The target is an HTH marR-type domain-containing protein from Nakamurella.

Target sequence: MGDAEDATVTAAAAALRELILAGEKYRQVASAHLGLDVGAAQAVSYLYSRGAMGQRDLGVLLGFNTSSITALVDRLERDRIARRLPHPTDRRRTVLQLTEDGRAAVDALGPWFVAAFDDIEPAAMPTVTAALSTIAENLRVQTQDMAARRPAKASGADGR

Starting nanobody, numbered sequentially along the chain: QVQLVETGGGLVQAGGSLRLSCATSGFTVSDFYMGWYRQAPGKERELVASIFILGFTKYADSVKGRFTISRDNAKNTISLEMNSLKPDDTAVYYCNIVGIDGDDGDNWGQGTQVTVSS

Computed backbone of the complex, before any changes:
């Protein structure tokens, strides 16, 4: 019993590693199809999935500093992929929203992305969605925890 | 004019259920990452449930499995179904757009009081 559970978790972890590698490659290729660098494509993916959001929120999600996120947002606006709008419930803020053209560009890639679920039974899709959601949140939390535990610099070491 | 009107709160025994509703006007809920927040006396407002425009939902650990957020695009509303309520769920519940700084906005509804008695 315990050995079977260990093997199951080990297999799941291996599958997750392969999924991450495949996803990294997919993003590289998808961004080229959109004519965007990888960071801009990631920003577009957040706007597509989550909806309009503030520039600061987007910067946090991407891990971009203020100047980098400003430059990215200016590029998306110049290319008419996204636009700034007043924040509906916070008059001090603006939100970035995909334009109709920006949304259509991502929609055109939809068939390729949805094909990742080929051969999964339709009845299993709610379970798959819940599992992917849980795994993604756990990774997000663990990544934040890892970042907070930066190693102390070794004192008196070889003078690096 | 942007308005957020929360309804459906009340007094309920522990283990009971409530359904909250958020009627919005002045913006389209399906364009934004929407959520339900709650605030107990003396505590900070906390996000408890949220829904992306593509329909993916997220929940705080304290309510996971008990609360369900949903959106009705035709009525421009979001809802929170709360089951297996606990005294710790006692709070004023608010809906709004989700963001990192989300509780500093200048346009919140009055909220709806949920009180769970033991």
């Amino acid at each position: 019993m315990g050995d079977a559970e260990d093997a199951t978790v080990t297999a799941a972890a291996a599958a997750l590693r392969e999924l991450i590698l495949a996803g990294e490659k997919y993003r590289q290729v998808a961004s080229a199809h959109l004519g965007l660098d990888v960071g801009a494509a990631q920003a577009v993916s957040y706007l597509y999935s989550r909806g309009a959001m503030g520039q600061r929120d987007l910067g946090v999600l991407l891990g971009f500093n203020t100047s980098s996120i400003t430059a990215l947002v200016d590029r998306l606006e110049r290319d008419r992929i996204a636009r700034r709008l007043p924040h509906p419930t916070d008059r001090r803020r603006t939100v970035l929203q995909l334009t109709e053209d920006g949304r259509a560009a991502v929609d055109a890639l939809g068939p390729w992305f949805v094909a990742a679920f080929d051969d999964i039974e339709p009845a299993a899709m709610p379970t798959v969605t819940a599992a992917l959601s849980t795994i993604a949140e756990n990774l997000r939390v663990q990544t934040q925890d890892m970042a907070a535990r930066r190693p102390a610099k070794a004192s008196g070491a070889d003078g690096r | 004019q942007v308005q957020l009107v929360e309804t459906g709160g009340g007094l309920v025994q522990a283990g009971g259920s409530l359904r909250l509703s958020c009627a919005t006007s002045g913006f389209t809920v399906s364009d934004f990452y929407m959520g339900w927040y709650r605030q107990a006396p003396g505590k900070e407002r906390e996000l408890v449930a949220s829904i992306f425009i593509l329909g993916f939902t997220k929940y705080a650990d304290s309510v996971k499995g008990r609360f369900t957020i949903s959106r009705d695009n035709a009525k421009n509303t979001i809802s929170l179904e709360m089951n297996s309520l606990k005294p710790d769920d006692t709070a004023v519940y608010y809906c709004n757009i989700v963001g990192i700084d989300g509780d500093d906005g200048d346009n919140w509804g009055q909220g709806t009081q949920v009180t769970v008695s033991s």

Every structure and every change in binding described here was judged by a computer model from the predicted interface, and none was measured in the laboratory.

The first mutant carries a single mutation in CDR2, Ile53Arg. It strongly outperforms the starting design in silico and becomes the current lead. Ile53 paired backbone to backbone with the target's Arg50 and lay against Arg50 and Gly51. Arg53 keeps all of this, adds a backbone pairing with Ser49, and its side chain hydrogen-bonds to the backbone of Tyr48. The likely benefit is that a long, polar side chain can form a hydrogen bond that isoleucine cannot, even with the target's Arg103, a like charge, close by.

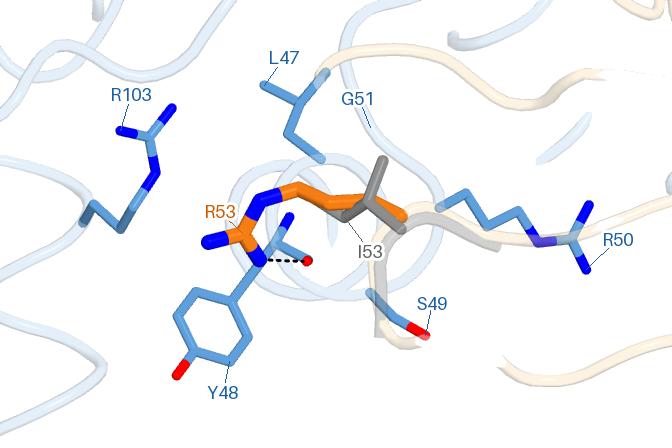
Ile53Arg, with the old side chain in gray, the new one in orange and target residues, including Tyr48, Ser49, Arg50 and Arg103, in blue. These views use one predicted model apiece and draw its polar contacts as dashes; the description keeps to bonds found in a majority of the models.

The next mutant combines Phe32Tyr in CDR1, Arg53Gly in CDR2, and Asp101Tyr/Asp103Glu in CDR3. Its modelled interface deteriorates severely, and the current lead stays. The model no longer places this binder with any certainty, so its new contacts cannot be read. In the lead, Phe32 rests against the target's Ala52, Pro88 and Val95, Asp101 forms a salt bridge with Arg56, and Asp103 forms salt bridges with Arg56, Arg92 and Arg93. Glycine has no side chain to replace Arg53's hydrogen bond to Tyr48, which may contribute, but the four mutations cannot be separated.

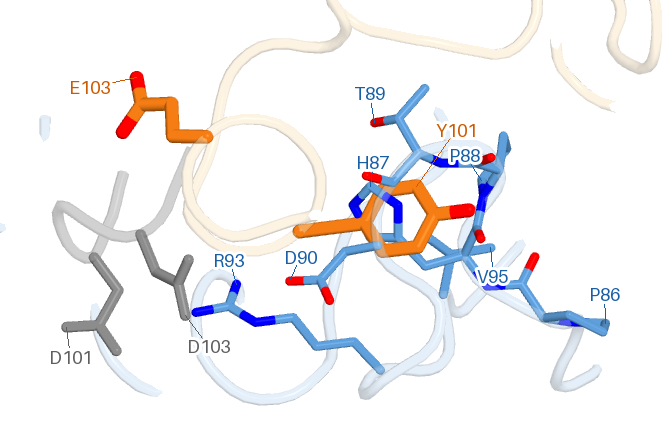
Asp101Tyr and Asp103Glu laid onto the earlier design's pose, near the target's His87, Pro88, Asp90 and Arg93.

Phe52Glu/Arg53Asn in CDR2 and Asp101Phe/Asp106Glu in CDR3 come next. Together they are predicted to be very harmful, so the lead is unchanged. Again no reliable placement emerges. Phe52 had lain against the target's Arg50. Asp106 had paired with the backbone of Thr89, and its side chain had bonded to the backbone of Arg91 and formed a salt bridge with that residue. One plausible cost is Asp101Phe, which swaps a charge that met the target's Arg56 for a neutral ring.

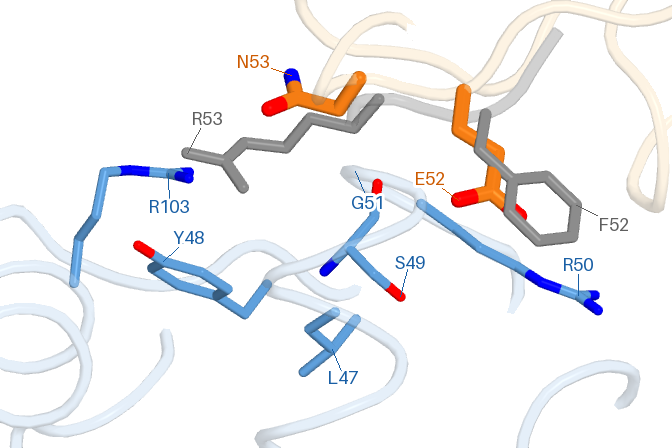
Arg53Asn and Phe52Glu beside the target's Tyr48, Ser49, Arg50 and Arg103.

Another mutant takes Phe52Val in CDR2 with Ile97Trp/Gly105Lys/Asp106Ser in CDR3. It is predicted to diminish binding greatly, and the lead stands. Here the binder can be placed, but it has shifted. Val52 still reaches the target's Ser49 and Arg50, while Trp97 keeps Pro88 and loses His87. Lys105 finds no lasting partner, and Ser106 makes only slight contact with Thr89. Phe27 and Phe32 both come away from Pro88. Losing the negative charge of Asp106, which faced the target's Arg91, probably hurts, though the other mutations may share the blame.

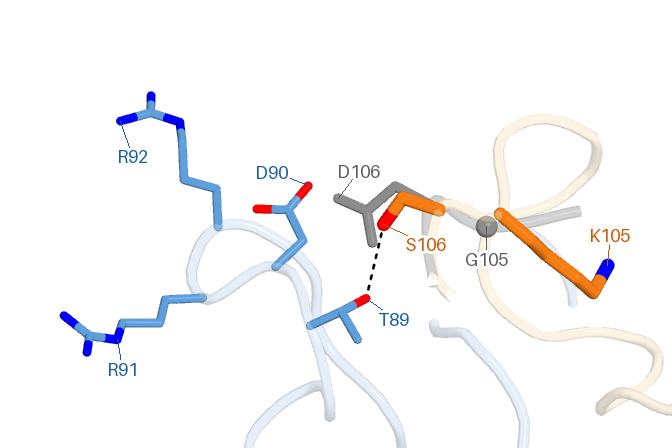
Asp106Ser and Gly105Lys near the target's Thr89, Asp90, Arg91 and Arg92.

Arg53Asn in CDR2 is now joined by Asp101Phe/Asp103Leu/Asp106Gly in CDR3. This mutant underperforms the current lead in silico by a wide margin and is not carried forward. The model cannot settle on how it sits. The three aspartates had all formed salt bridges with target arginines: Asp101 with Arg56, Asp103 with Arg56, Arg92 and Arg93, and Asp106 with Arg91. Removing three negative charges from so positive a surface is a likely part of the loss.

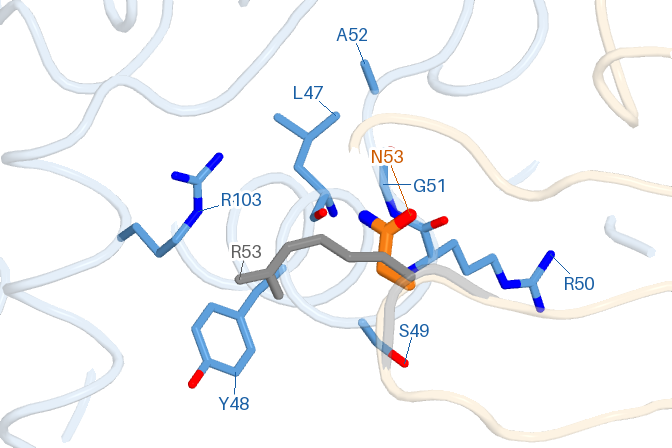
Arg53Asn laid onto the earlier design's pose, near the target's Tyr48, Ser49, Arg50 and Arg103.

Asp31Ser/Phe32His/Tyr33Phe in CDR1 and Asn96Glu in CDR3 make up the following mutant. They are predicted to impair binding badly, and the lead remains. With no dependable pose, only the old contacts are known. Asp31 paired with the backbone of the target's Ala52 and bonded to Gln97, Phe32 covered Ala52, Pro88 and Val95, Tyr33 paired with the backbone of Arg50, and Asn96 hydrogen-bonded to Thr89. Histidine is more polar than phenylalanine and may suit the greasy Pro88 and Val95 less well.

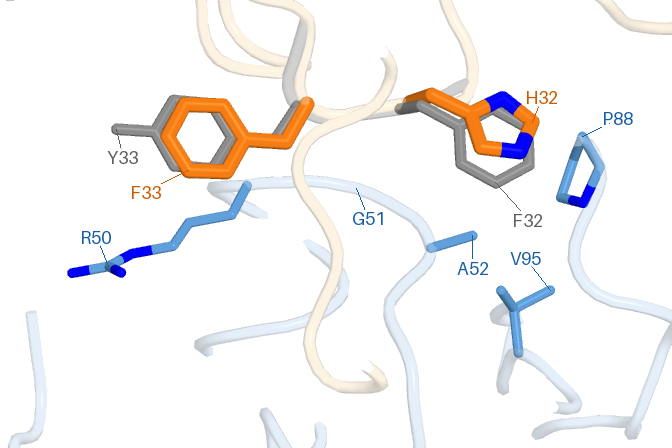
Phe32His and Tyr33Phe laid onto the earlier design's pose, near the target's Arg50, Ala52, Pro88 and Val95.

Tyr33Gly in CDR1 is combined with Ile100Tyr/Asp101Tyr/Gly105Tyr in CDR3. The modelled interface improves clearly, and this mutant becomes the current lead. Gly33 keeps the backbone pairing with the target's Arg50, so that bond does not need the tyrosine side chain. Tyr100 keeps its backbone bond to Asp57 and rests against Val60. Tyr101 gives up the salt bridge with Arg56 but lies against Arg56 and Val60, while Tyr105 covers His87 and Asp90, where glycine offered little. The broader aromatic contact plausibly outweighs the lost charge pair, though no single mutation can be credited.

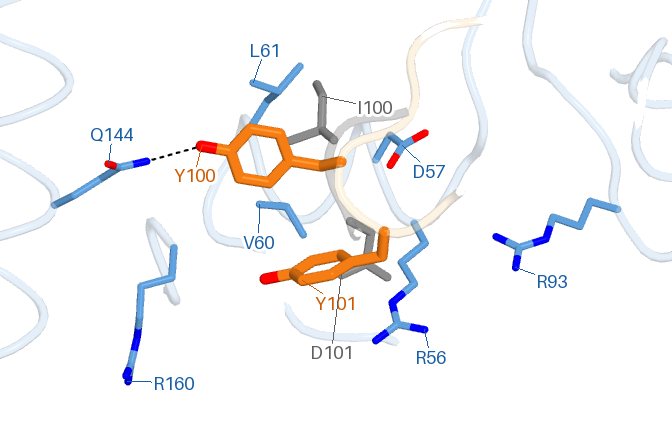
Ile100Tyr and Asp101Tyr near the target's Arg56, Asp57, Val60 and Leu61.

The next mutant has Phe32Pro in CDR1 and Gly99Tyr/Asp104Gly/Asn107Asp in CDR3. It is predicted to be severely harmful, leaving the lead in place. The binder's position becomes uncertain. Previously, Phe32 lay against the target's Ala52, Pro88 and Val95, Asp104 formed a salt bridge with Arg93, and Asn107 paired with the backbone of Thr89. Proline's smaller, non-aromatic side chain and glycine's lack of charge could each cost something.

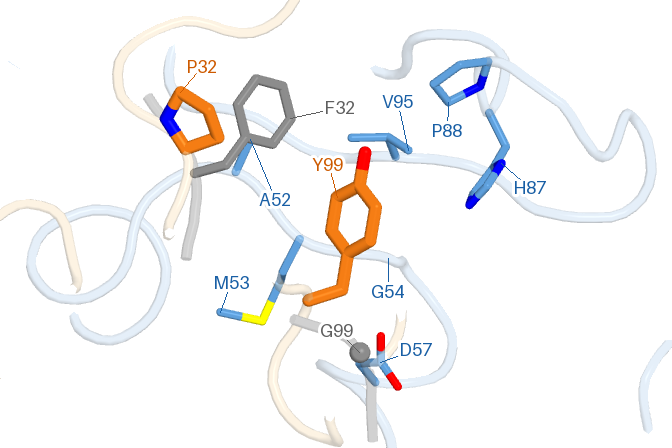
Gly99Tyr and Phe32Pro near the target's Ala52, Asp57, His87, Pro88 and Val95.

Phe32Met in CDR1, Phe52Trp in CDR2 and Ile97Tyr/Asp104Asn in CDR3 follow. This set is predicted to diminish binding strongly, and the lead holds. Met32 loses the target's Val95, Tyr97 loses Pro88, and Trp52 merely keeps Arg50. Asn104 retains its backbone bond to Arg92 but not the salt bridge with Arg93, as expected of a neutral side chain. The backbone pairing between Gly33 and Arg50 also disappears. Tyr105 gains contact with Thr89, which evidently does not compensate.

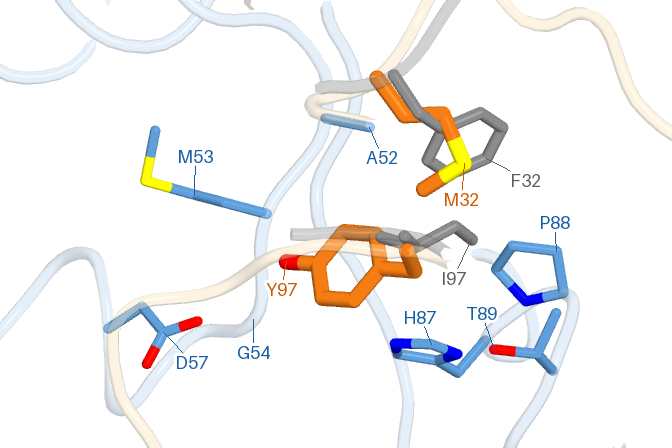
Phe32Met and Ile97Tyr near the target's Ala52, His87, Pro88 and Thr89.

Gly33Ala in CDR1, Phe52Glu/Lys58Ser in CDR2 and Gly102Tyr in CDR3 are tested together. They are predicted to boost binding, a clear gain, and the mutant is the new current lead. Ala33 preserves the backbone pairing with the target's Arg50. Glu52 still touches Arg50 and now forms salt bridges with Arg50 and Arg140. Ser58 removes a lysine that sat near Arg50. Tyr102 lies against Arg56, Asp57 and Val60, and its backbone bonds to Asp57 and Arg93. Better charge matching and added aromatic contact both fit the result, but their shares are unknown.

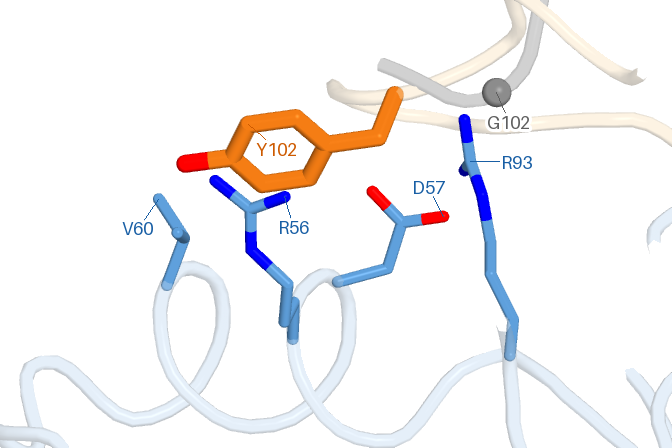
Gly102Tyr near the target's Arg56, Asp57, Val60 and Arg93.

Phe32Tyr in CDR1 is then tried alone. It is predicted to be harmless, with binding essentially unchanged, so the current lead is kept. Tyr32 still covers the target's Ala52, Pro88 and Val95, and the only noted loss is Arg53's contact with Tyr48. The ring is what the two residues share, and the extra hydroxyl seems to bring neither help nor harm.

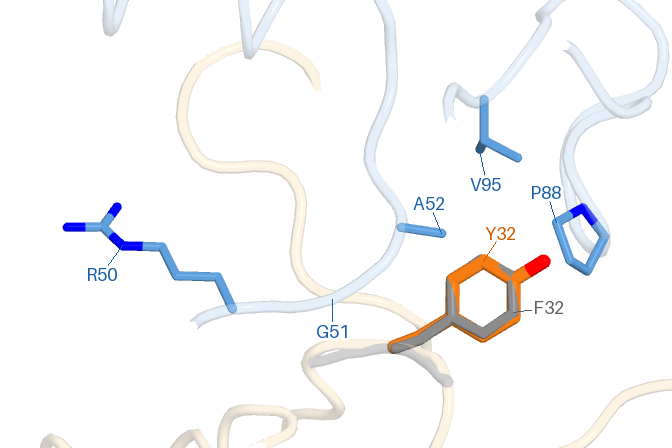
Phe32Tyr near the target's Ala52, Pro88 and Val95.

Glu52Lys in CDR2 joins Tyr100Phe/Tyr101Lys/Tyr105Phe in CDR3. The modelled interface collapses, and the lead stays. No trustworthy arrangement remains to compare. In the lead, Glu52 forms salt bridges with the target's Arg50 and Arg140, Tyr101 rests against Asp57, Val60 and Leu61, and Tyr105 against His87, Asp90 and Arg93. Lysine at position 52 would set positive charge against positive charge, a probable contributor.

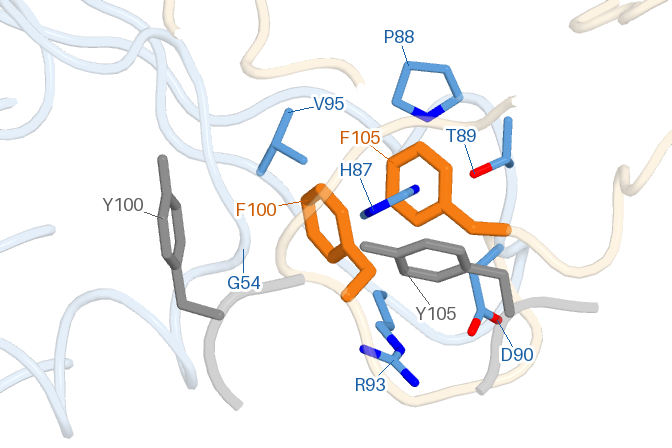
Tyr100Phe and Tyr105Phe laid onto the earlier design's pose, near the target's His87, Asp90 and Arg93.

Leu54Ala in CDR2 is grouped with Asn96Lys/Gly99Asn/Tyr102Met in CDR3. This mutant falls far behind the lead in silico and is dropped. Ala54 keeps the backbone pairing with the target's Ser49 but no longer reaches Tyr48. Lys96 loses the hydrogen bond to Thr89, and Met102 retains only a slight touch on Arg93. Asn99 gains a hydrogen bond to His87. The smaller alanine and the loss of the tyrosine ring leave less contact, which probably outweighs that one gain.

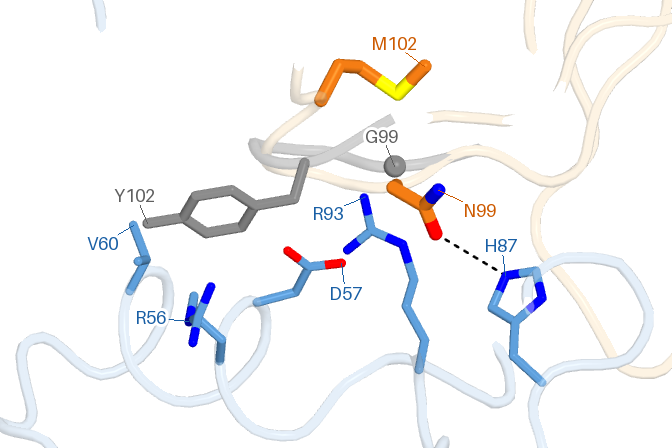
Tyr102Met and Gly99Asn near the target's Arg56, Asp57, Val60 and His87.

Phe56Ile/Ser58Lys in CDR2 and Tyr100Ile/Asp106Glu in CDR3 come next. The mutant is predicted to weaken binding, plainly but less drastically than many others, and the lead is retained. Phe56 had covered the target's Ser133, Ala136, Glu137 and Arg140, whereas Ile56 only grazes Ser133. Lys58 forms a salt bridge with Glu137 yet sits near Arg50. Ile100 keeps its backbone bond to Asp57. Glu106 forms salt bridges with Arg91 and Arg92 but loses its side-chain bond to Arg91's backbone. The smaller, non-aromatic residue at position 56 is a likely weakness.

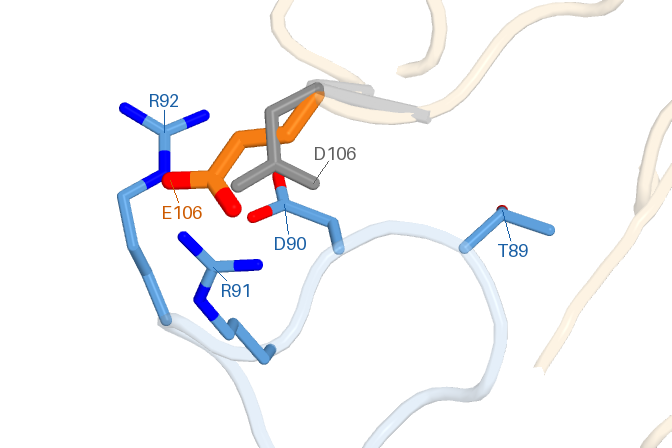
Asp106Glu near the target's Thr89, Asp90, Arg91 and Arg92.

Arg53Tyr/Phe56His in CDR2 and Tyr101Asp/Asn107Thr in CDR3 form another mutant. It is predicted to be highly detrimental, and the lead does not change. The model offers no firm placement. Arg53 had bonded to the backbone of the target's Tyr48, Phe56 had covered the patch around Ala136, and Asn107 had paired with Thr89. Tyrosine lacks arginine's length and charge, which may matter at position 53, but the group cannot be untangled.

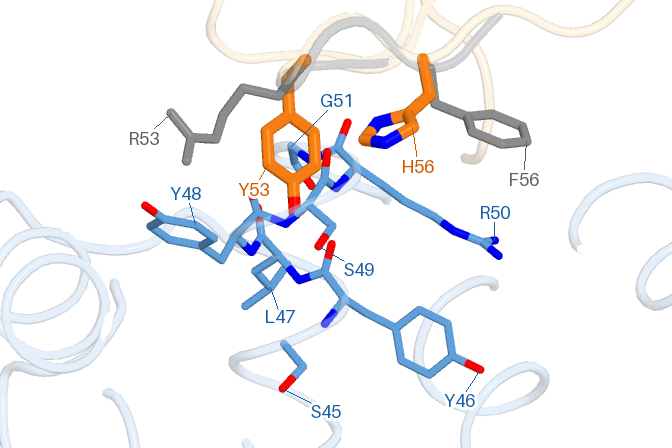
Arg53Tyr and Phe56His laid onto the earlier design's pose, near the target's Tyr48, Ser49, Arg50 and Gly51.

Arg53Tyr returns with Thr57Glu/Tyr59Asn, all in CDR2, and Tyr102Arg in CDR3. Predicted binding again drops sharply, so the lead is kept. The pose is once more unreliable. Tyr59 had bonded through its backbone to the target's Glu137, close to Thr57, and Tyr102 had lain against Arg56. Both Glu57 near Glu137 and Arg102 near Arg56 would bring like charges together, a reasonable suspicion rather than a proven cause.

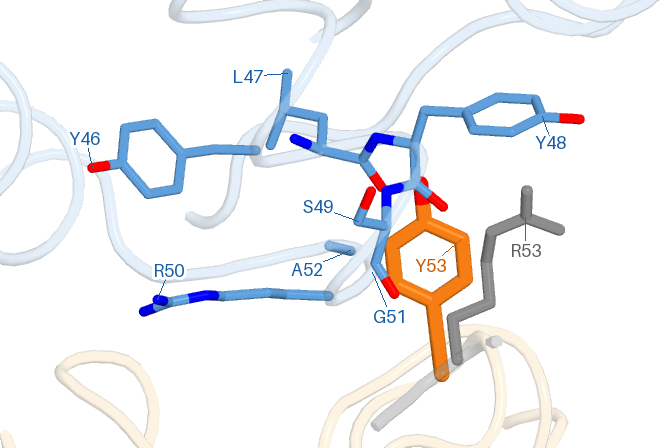
Arg53Tyr laid onto the earlier design's pose, near the target's Tyr48, Ser49, Arg50 and Ala52.

Ala33Leu in CDR1, Leu54Thr/Tyr59Ala in CDR2 and Tyr102Leu in CDR3 are combined. The mutant is predicted to bind far less well, and the lead survives. Leu33 keeps the backbone pairing with the target's Arg50, and Thr54 even adds a side-chain bond to the backbone of Ser49. However, Ala59 and Leu102 lose their steady contacts, Glu52 loses its salt bridge with Arg140, and Phe56 leaves Ala136. Leucine lacks the tyrosine ring that spanned Arg56, Asp57 and Val60, probably one part of the deficit.

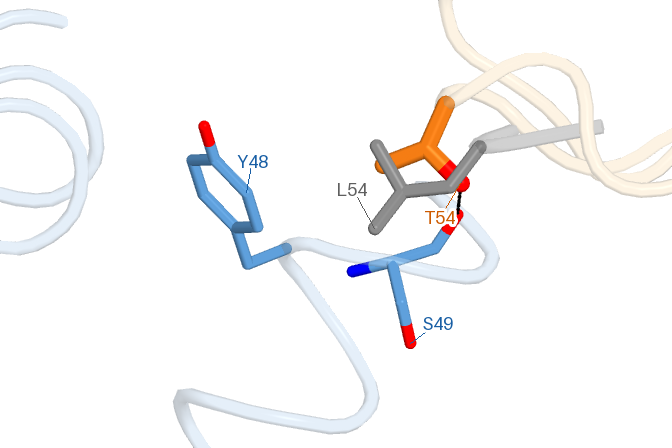
Leu54Thr near the target's Tyr48 and Ser49.

Phe27Tyr/Phe32Tyr in CDR1 and Thr57Asp/Ser58Thr in CDR2 are the final set. Their combination is predicted to be strongly harmful, and the lead is not replaced. Tyr27 still meets the target's Pro88, but Tyr32 now reaches only Ala52, Asn96 loses Thr89, and Ile97 loses His87. Since Phe32Tyr alone was harmless, it does not account for the fall by itself. The contacts do not show which partner is responsible.

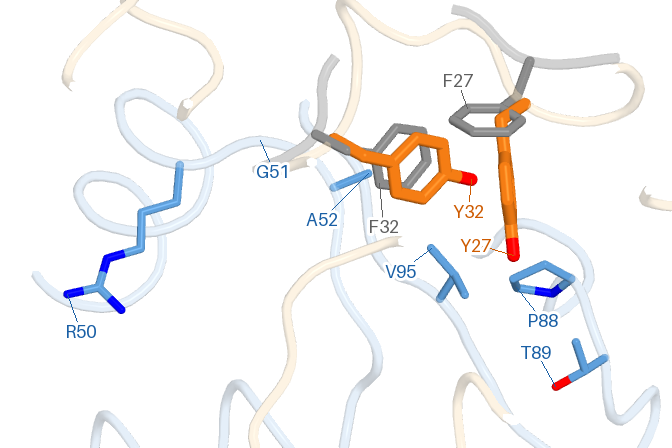
Phe32Tyr and Phe27Tyr near the target's Ala52, Pro88, Thr89 and Val95.

The best design overall is therefore the mutant that introduced Gly33Ala/Phe52Glu/Lys58Ser/Gly102Tyr, predicted to bind far better than the starting nanobody.

Final sequence: QVQLVETGGGLVQAGGSLRLSCATSGFTVSDFAMGWYRQAPGKERELVASIERLGFTSYADSVKGRFTISRDNAKNTISLEMNSLKPDDTAVYYCNIVGYYYDDYDNWGQGTQVTVSS

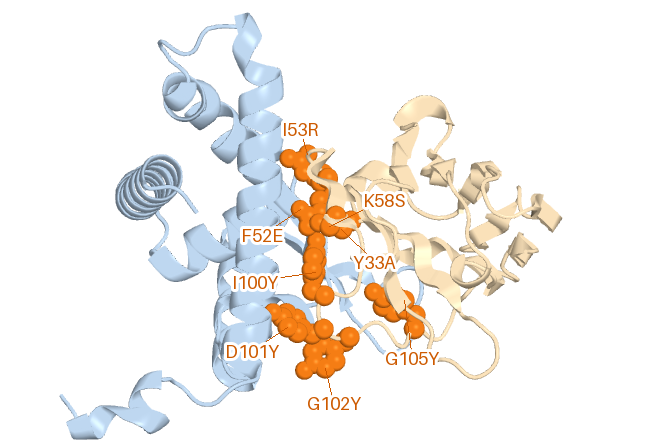
The whole final complex, with the target in pale blue, the binder in pale orange and the side chains that differ from the start as orange spheres.

The predictions favor a binder that meets this target's arginine-rich surface with negative charge and aromatic rings. In CDR2, arginine at position 53 has the clearest support, because it was tested alone; glycine, asparagine and tyrosine there appeared only in failing groups. Glutamate at 52 suits the target's Arg50 and Arg140, though it also appeared in one failing group. Leucine at 54 and phenylalanine at 56 supply contact that smaller side chains gave up.

In CDR3, tyrosines at 100, 101, 102 and 105 cover the area from the target's Arg56 to Asp90, but they arrived in groups, so their separate worth is unsettled. Aspartates at 104 and 106 answer the target's Arg93 and Arg91; neutral substitutes lost those salt bridges wherever a pose could be read. Asn96 and Asn107 hold Thr89 and are best left alone. In CDR1, position 32 wants an aromatic ring against Pro88 and Val95, with phenylalanine and tyrosine equivalent when swapped alone. Position 33 works through its backbone, and a small residue is enough.

What to avoid, with the caution that grouped mutations demand, is added positive charge near the target's arginines, added negative charge near Glu137, and the loss of large side chains that cover the surface. Arg53 is the instructive exception: it sits near the target's Arg103, yet its hydrogen bonds appear to more than repay that cost.